# Nanobody variants against RB1-inducible coiled-coil protein 1

A helical methionine, on which framework and CDR side chains converged, marked the centre of the nanobody (VHH) site on RB1-inducible coiled-coil protein 1 from Protostomia. A pair of arginines lay alongside it. All structures and binding effects below are model predictions, and experiments might show something different.

Target sequence: MLYVFLVDTGTMLTFDMNLAMESVSKLQTVISRACHISEDKQVLLISGGESLDPHARVGRYSAGTDTNPIYLFSKTTIEAATPPSPSVHHGSGKDLLTGQ

Starting nanobody: QVQLVESGGGLVQAGGSLRLSCAASGSNFRINVVGWYRQAPGKQRDFLAVIGRDGGAGYADSVKGRFTISRDNAKNTAYLQMNSLKVEDTAVYYCAASIEDDPDVLYWGQGTQVTVSS

Backbone model:
């Protein structure tokens, strides 16, 4: 299985390992169907913080195991993190999430 | 131009083993990912295994524990060790690979026949 950890909800997602031979953009489409995060709102990272390139093959990255998954964040959750404050200036990531 | 050639196929009895090779030839390239697939007559091509440049490997559930993918980057060659073979493993086996310079293109070998008799 190909493992993708959705950080926003703490959920481990699993997909067919054949996606490792597909593009990251194809993986994004499959993720969109599985968890309803549109492709343009997905942030895919590996440990160490490298972003997955949509044109690259998923298997290029040394990630996707249960102990070393691909990490998924939703921009939608980040964009909604401070709904009651119109312009909370940055600080730690905690300030962005205070409205939750 | 990258060319892939599979070898090591043949006839084997059920419970036996085979090792397939996928040799890449051409100039001035680095193999990125390598995958193995198989296709029986009248069926869709099935994914079997993948290996990344740094040796990270993944398997289809149907072959996990029986098949092992590996690679030798100095020889531009990938391998599929197939153990505990079953009659249903009878197929033409294909390797596929991408190169780092052109990741959008997937190159395919011509295939090698594996026949497992009971």
């Amino acid at each position: 299985m190909l493992y993708v950890f959705l950080v926003d909800t703490g959920t481990m997602l699993t997909f067919d390992m054949n996606l490792a031979m597909e593009s990251v953009s194809k993986l994004q489409t499959v993720i969109s169907r599985a968890c309803h995060i549109s492709e343009d709102k997905q942030v895919l990272l590996i440990s160490g913080g490298e972003s997955l390139d949509p044109h690259a093959r998923v298997g290029r990255y040394s990630a996707g195991t249960d102990t070393n998954p691909i990490y998924l964040f939703s921009k939608t959750t980040i964009e909604a993190a401070t709904p009651p404050s119109p312009s909370v200036h940055h600080g730690s990531g905690k300030d962005l999430l205070t409205g939750q | 131009q990258v060319q892939l050639v599979e070898s090591g196929g043949g006839l084997v009895q059920a419970g036996g083993s085979l090792r397939l090779s996928c040799a890449a030839s051409g100039s001035n390239f680095r193999i990125n990912v390598v995958g193995w697939y198989r296709q029986a007559p009248g069926k869709q091509r099935d994914f079997l295994a993948v290996i990344g440049r740094d040796g990270g490997a993944g398997y289809a559930d149907s072959v996990k524990g029986r098949f092992t993918i590996s690679r030798d980057n100095a020889k531009n060659t990938a391998y599929l060790q197939m153990n505990s073979l079953k009659v249903e493993d009878t197929a033409v086996y294909y390797c596929a690979a991408s190169i780092e310079d052109d990741p959008d293109v997937l190159y395919w070998g011509q295939g090698t026949q594996v026949t497992v008799s009971s």

Numbering is sequential along each chain and follows no antibody scheme. At the start, the binder's Val33, Tyr37, Phe47 and Val50 surrounded target Met21, while CDR3 lay against target Arg57 and CDR1 reached target Arg60. Each variant was compared with the parent sequence, meaning the best design up to that point.

Variant 1. Binder glycine 35, a CDR1 residue that grazed target Met21, was changed to isoleucine. The modelled interface deteriorated sharply, and no reliable binding pose emerged. With no contacts to inspect, the cause was uncertain, but a branched side chain may have taken the space that the methionine needed.

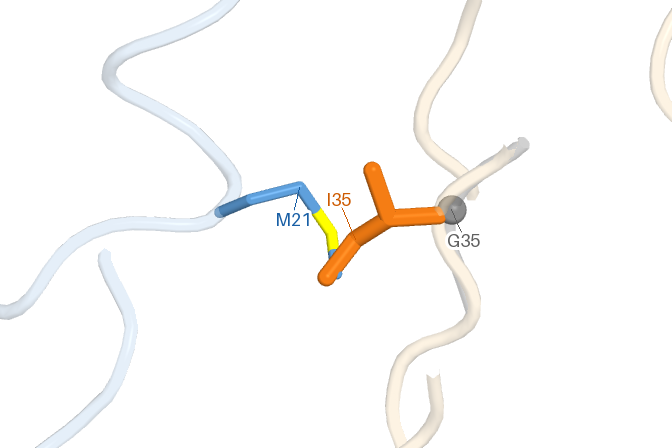
Glycine 35 to isoleucine near target Met21, overlaid on the earlier pose, with the old side chain gray, the new one orange and target residues blue. In every panel, a dashed line is a polar contact in that particular model; a bond that most other predictions lack is treated as absent in the text.

Variant 2. In the binder's CDR3, serine 98 made only faint contact with target Arg57 and was mutated to aspartate. The modelled interface improved greatly, and this became the parent sequence. Asp98 packed against Arg57 and formed a salt bridge with it, suggesting that a negative charge suited this basic patch. Binder Val50 also reached target Met17, and binder Asp54 hydrogen-bonded to target Ser62.

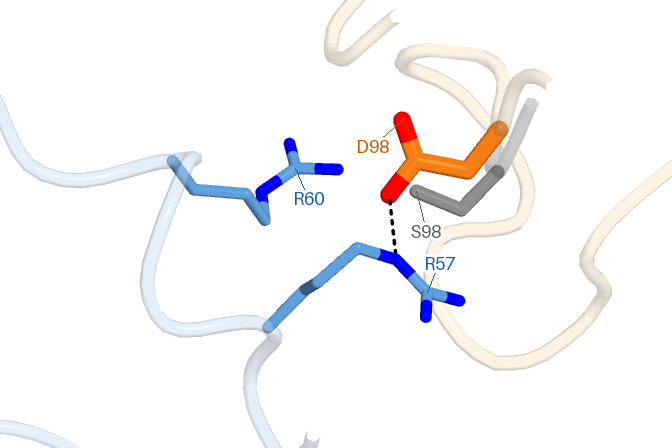
Serine 98 to aspartate, with target Arg57 and Arg60.

Variant 3. The mutation of glycine 58 to threonine fell in the binder's CDR2, at a position that brushed target Met17. A large deterioration of the modelled interface followed. Thr58 only skimmed target Met17, Ala63 and Thr65, while contacts shifted around it: binder Phe47 exchanged target Met21 for Ala20, and binder Val50 exchanged target Met17 for Gly59. The added side chain probably pushed the binder out of its close fit.

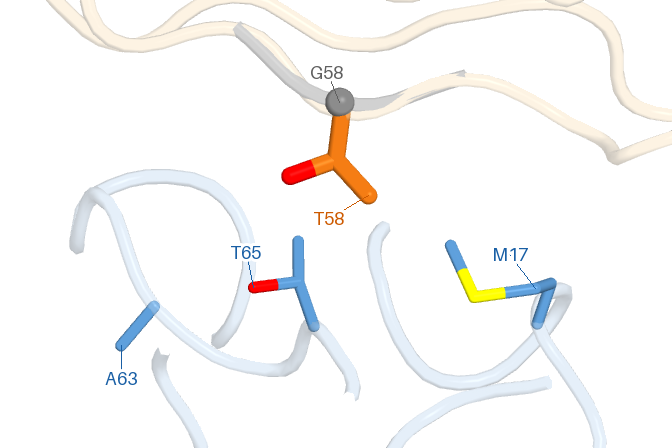
Glycine 58 to threonine near target Met17, Ala63 and Thr65, with the old binder overlaid on the new pose.

Variant 4. Binder glycine 52, in CDR2 and just within reach of target Gly59, was replaced with tyrosine. The modelled interface improved, and the mutation was carried forward. Tyr52 packed against target Met17, Ala20, Gly59 and Ser62 and hydrogen-bonded to the backbone of Ala63, apparently filling a hollow that glycine had left empty. Binder Glu100 gained a backbone hydrogen bond with target Arg60, although binder Asp98 lost its salt bridge to target Arg57 and binder Asp104 came near the like-charged target Asp53.

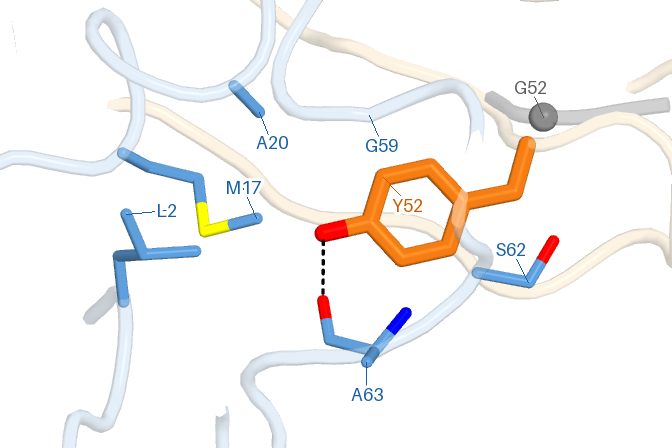
Glycine 52 to tyrosine among target Met17, Ala20, Gly59, Ser62 and Ala63.

Variant 5. Asparagine 32 of the binder's CDR1, by now only lightly touching target Arg60, was changed to aspartate. This left the modelled interface about the same, and the parent sequence was retained. Asp32 made a salt bridge with Arg60, but binder Arg53 also drew close to that positive charge, and binder Val33 lost target Arg57. The gains and losses may have cancelled.

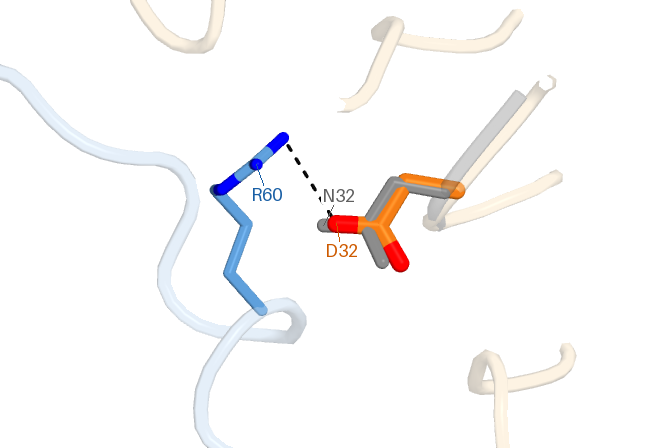
Asparagine 32 to aspartate, with target Arg60.

Variant 6. Binder leucine 106, a CDR3 residue in marginal contact with target Met21 and Arg57, was mutated to glutamate. The modelled interface deteriorated. Glu106 touched the same residues just as lightly and formed no salt bridge. The contacts did not explain the loss, though an unpaired charge beside a methionine could be costly.

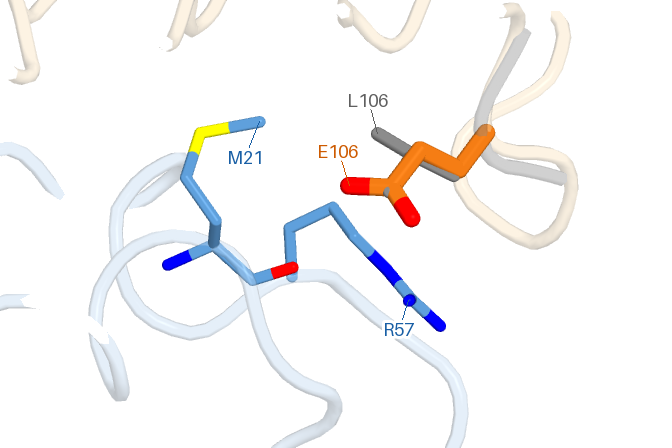
Leucine 106 to glutamate, with target Met21 and Arg57.

Variant 7. Binder aspartate 98 was lengthened to glutamate. In the parent sequence it packed on target Arg57 and now made its salt bridge with target Arg60. The modelled interface held steady, so aspartate stayed. Glu98 kept both interactions and also packed on Arg60, suggesting that charge mattered more here than exact length.

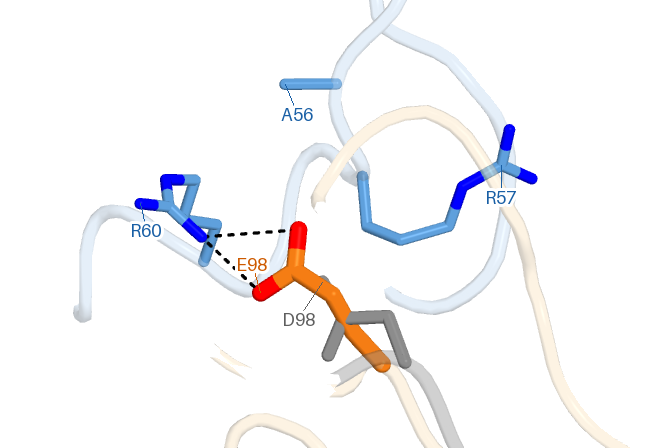
Aspartate 98 to glutamate, with target Ala56, Arg57 and Arg60.

Variant 8. Glutamate 100 in the binder's CDR3, whose backbone hydrogen-bonded to target Arg60, was changed to histidine. There was little change in the modelled interface, and the mutation was not kept. His100 made the same bond, as expected for an interaction that did not use the side chain.

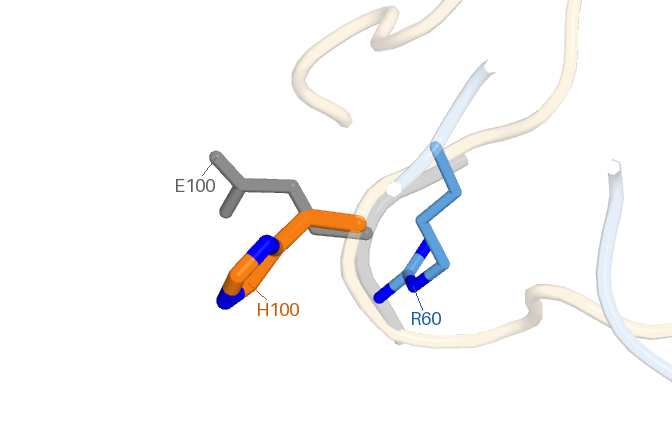
Glutamate 100 to histidine, with target Arg60.

Variant 9. Binder aspartate 98, lying against target Arg57 and paired with target Arg60, was replaced with asparagine. The modelled interface deteriorated. Asn98 still packed on Arg57, but the salt bridge was gone, as was the hydrogen bond from binder Glu100 to Arg60. New backbone hydrogen bonds from binder Pro103 and Asp104 to Arg57 did not compensate. Because asparagine is nearly the same shape as aspartate, the missing charge was the likely cause.

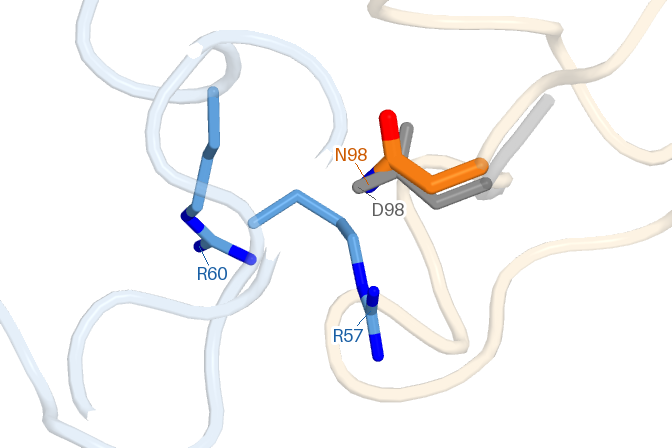
Aspartate 98 to asparagine, with target Arg57 and Arg60.

Variant 10. The mutation of tyrosine 52 to tryptophan altered the binder ring that sat among target Met17, Ala20, Gly59 and Ser62 and bonded to the Ala63 backbone. The modelled interface deteriorated severely. Trp52 packed only on Met17 and Gly59, the hydrogen bond disappeared, and binder Asp98 stopped packing on target Arg57. The fused rings were probably too large to seat in the hollow.

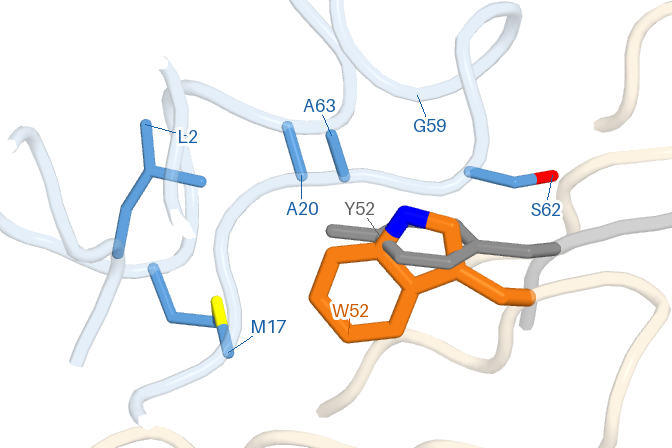
Tyrosine 52 to tryptophan among target Met17, Ala20, Gly59, Ser62 and Ala63.

Variant 11. Binder glutamate 100, linked through its backbone to target Arg60, was changed to threonine. The modelled interface was essentially unchanged, and glutamate remained. Thr100 merely brushed Arg60, so even the backbone hydrogen bond seemed to contribute little.

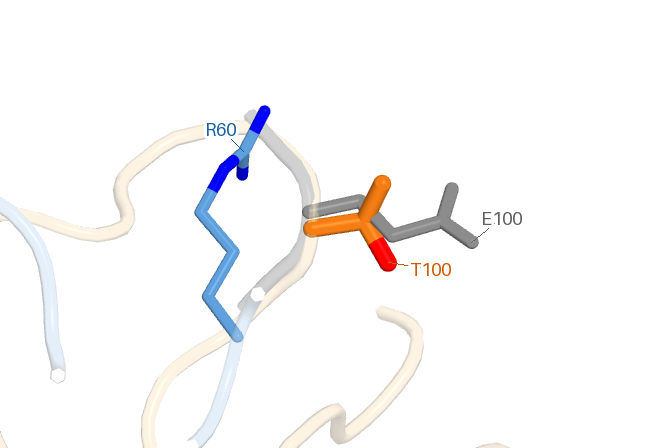
Glutamate 100 to threonine, with target Arg60.

Variant 12. Binder tyrosine 52 was mutated to phenylalanine, removing the hydroxyl from the residue that packed between target Met17 and Ser62 and hydrogen-bonded to the Ala63 backbone. The modelled interface improved, giving a new parent sequence. Phe52 kept all the tyrosine's packing and now packed on Ala63 as well. Binder Val33 regained target Arg60, and binder Asp54 settled against target Ser62. The hollow apparently valued a snug nonpolar ring above the hydrogen bond.

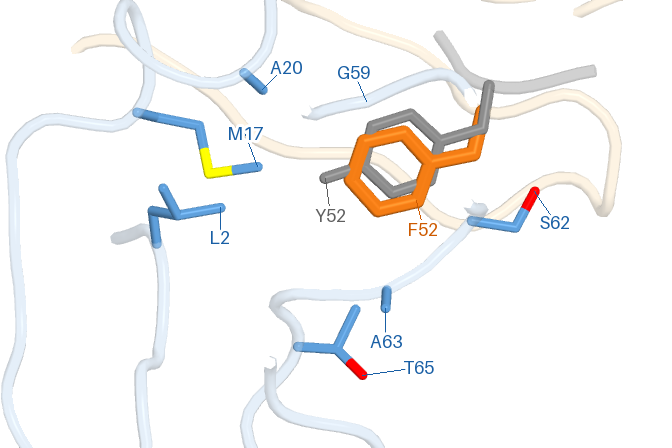
Tyrosine 52 to phenylalanine among target Met17, Ala20, Gly59, Ser62 and Ala63.

Variant 13. Binder phenylalanine 52, in contact with target Met17, Ala20, Gly59, Ser62 and Ala63, was changed to isoleucine. With this mutation the modelled interface deteriorated. Ile52 reached only Gly59 and Ser62, while binder Phe47 lost target Met17 and binder Val50 lost target Ala20. Hydrophobicity alone seemed insufficient, since the shorter, branched side chain did not span the hollow.

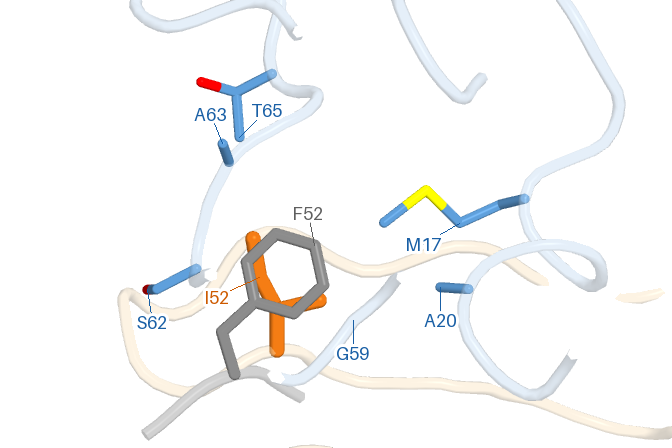
Phenylalanine 52 to isoleucine among target Met17, Ala20, Gly59, Ser62 and Ala63.

Variant 14. Isoleucine 99 in the binder's CDR3, which scarcely met target Arg60, was replaced with methionine. The modelled interface showed no appreciable change, and the parent sequence stood. Met99 was equally peripheral, which probably explained why the swap mattered so little.

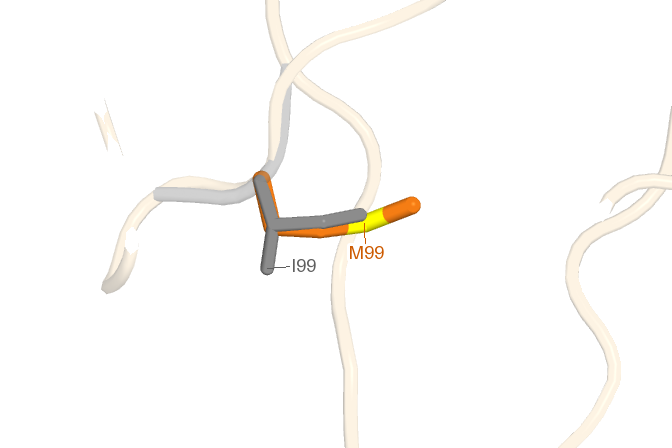
Isoleucine 99 to methionine, with no target residue close enough to be drawn.

Variant 15. Binder valine 33 in CDR1, packed against target Met21, Arg57, Gly59 and Arg60, was enlarged to isoleucine. The result was a deterioration of the modelled interface. Ile33 lost Arg60, and binder Asp104 left target His55. Binder Asp98 stopped packing on Arg57, although it gained a salt bridge there. One extra carbon may have been enough to disturb an already filled space.

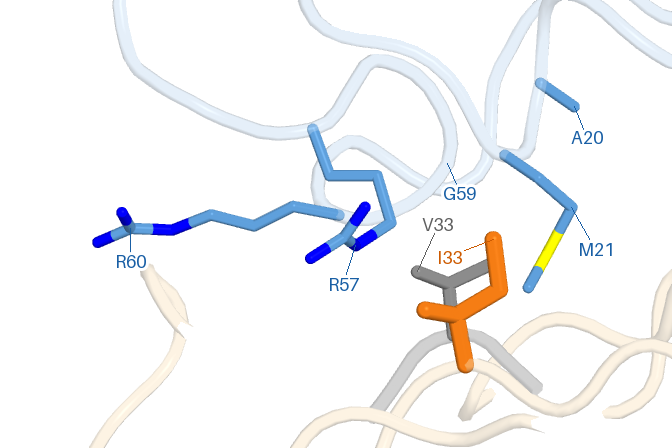
Valine 33 to isoleucine, with target Ala20, Met21, Arg57, Gly59 and Arg60.

Variant 16. Binder glutamate 100, with its backbone hydrogen bond to target Arg60, was mutated to tyrosine. The modelled interface stayed level, and the mutation was set aside. Tyr100 preserved the bond and its ring added no packing. As with histidine and threonine, the side chain appeared to matter little.

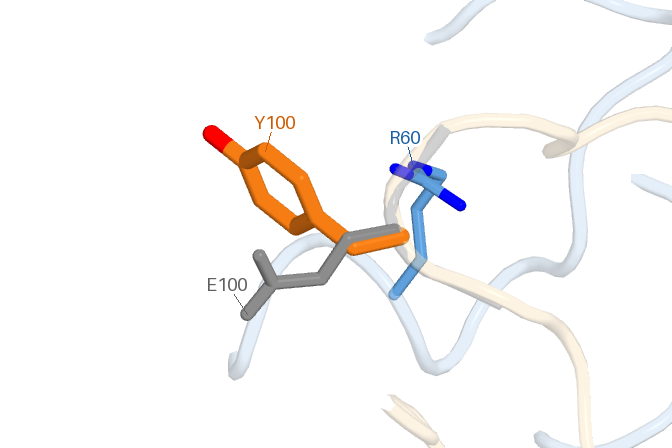
Glutamate 100 to tyrosine, with target Arg60.

Variant 17. Binder glycine 58, at the fringe of target Met17, was changed to asparagine. The modelled interface deteriorated steeply. Asn58 did pack on Met17, but binder Phe52 lost target Ser62 and Ala63, and binder Val33 lost target Arg60. Together with the threonine result, this suggested that a side chain here disrupted the surrounding fit, through either crowding or a change in backbone shape.

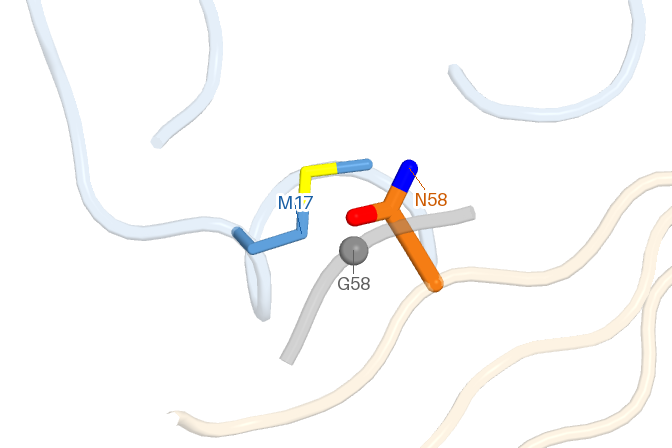
Glycine 58 to asparagine, with target Met17.

Variant 18. The mutation of aspartate 54 to lysine reversed the charge of a binder CDR2 residue resting on target Ser62. It made no real difference to the modelled interface and was not adopted. Lys54 still packed on Ser62 and added a backbone hydrogen bond to it, while binder Asn32 bonded to the backbone of target Arg60. Beside a neutral serine, the sign of the charge was probably unimportant.

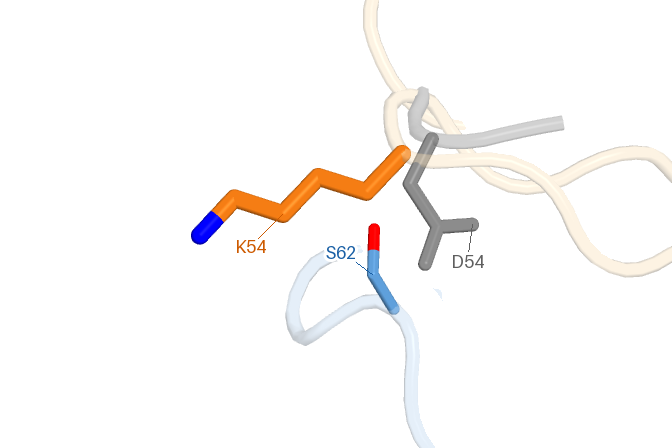
Aspartate 54 to lysine, with target Ser62.

Variant 19. Binder aspartate 104 in CDR3, which packed on target His55 and sat near the like-charged target Asp53, was changed to threonine. The modelled interface remained much as before, so the parent sequence was kept. Thr104 retained His55 without the charge conflict, and binder Pro103 gained packing on target Ala56 and a backbone hydrogen bond with target Arg57. The repulsion had presumably been mild.

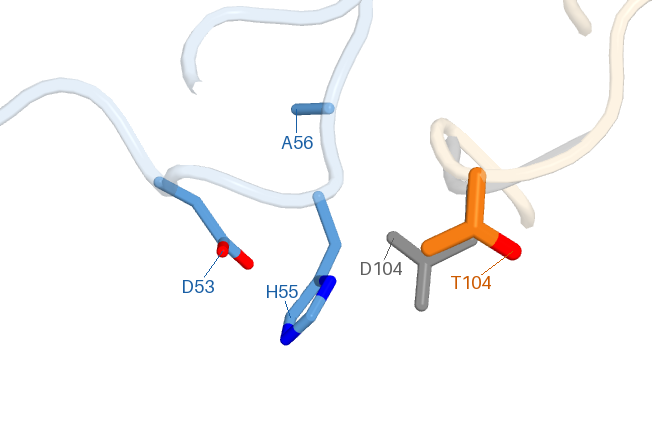
Aspartate 104 to threonine, with target Asp53, His55 and Ala56.

The best design overall was variant 12, which carried serine 98 to aspartate and glycine 52 to phenylalanine. Its modelled interface was greatly improved over the start and was predicted with confidence.

Final nanobody: QVQLVESGGGLVQAGGSLRLSCAASGSNFRINVVGWYRQAPGKQRDFLAVIFRDGGAGYADSVKGRFTISRDNAKNTAYLQMNSLKVEDTAVYYCAADIEDDPDVLYWGQGTQVTVSS

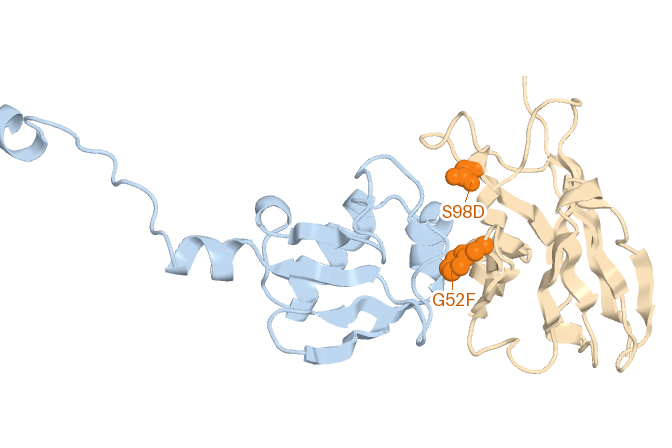
The final complex, with the target pale blue, the binder pale orange and the side chains that differ from the start shown as orange spheres.

For this target, the predictions favored a close nonpolar fit around its Met17, Ala20 and Met21, supplied by the binder's Val33, Tyr37, Phe47, Val50 and Phe52. At binder position 52, a single aromatic ring best filled the hollow running from target Met17 to Ala63. Phenylalanine was preferred to tyrosine, while isoleucine appeared too short and tryptophan too bulky. They also favored a negative charge at binder position 98, either aspartate or glutamate, beside target Arg57 and Arg60. A further acid at binder position 32 brought no net gain.

Binder positions 54, 99, 100 and 104 tolerated the substitutions tried, and extra contacts there did not improve the modelled interface. The predictions argued against removing the charge at binder position 98, replacing Leu106 with an acid, or adding bulk where the binder already seemed to fit closely. They favored keeping valine at position 33 and, most strongly, glycine at positions 35 and 58.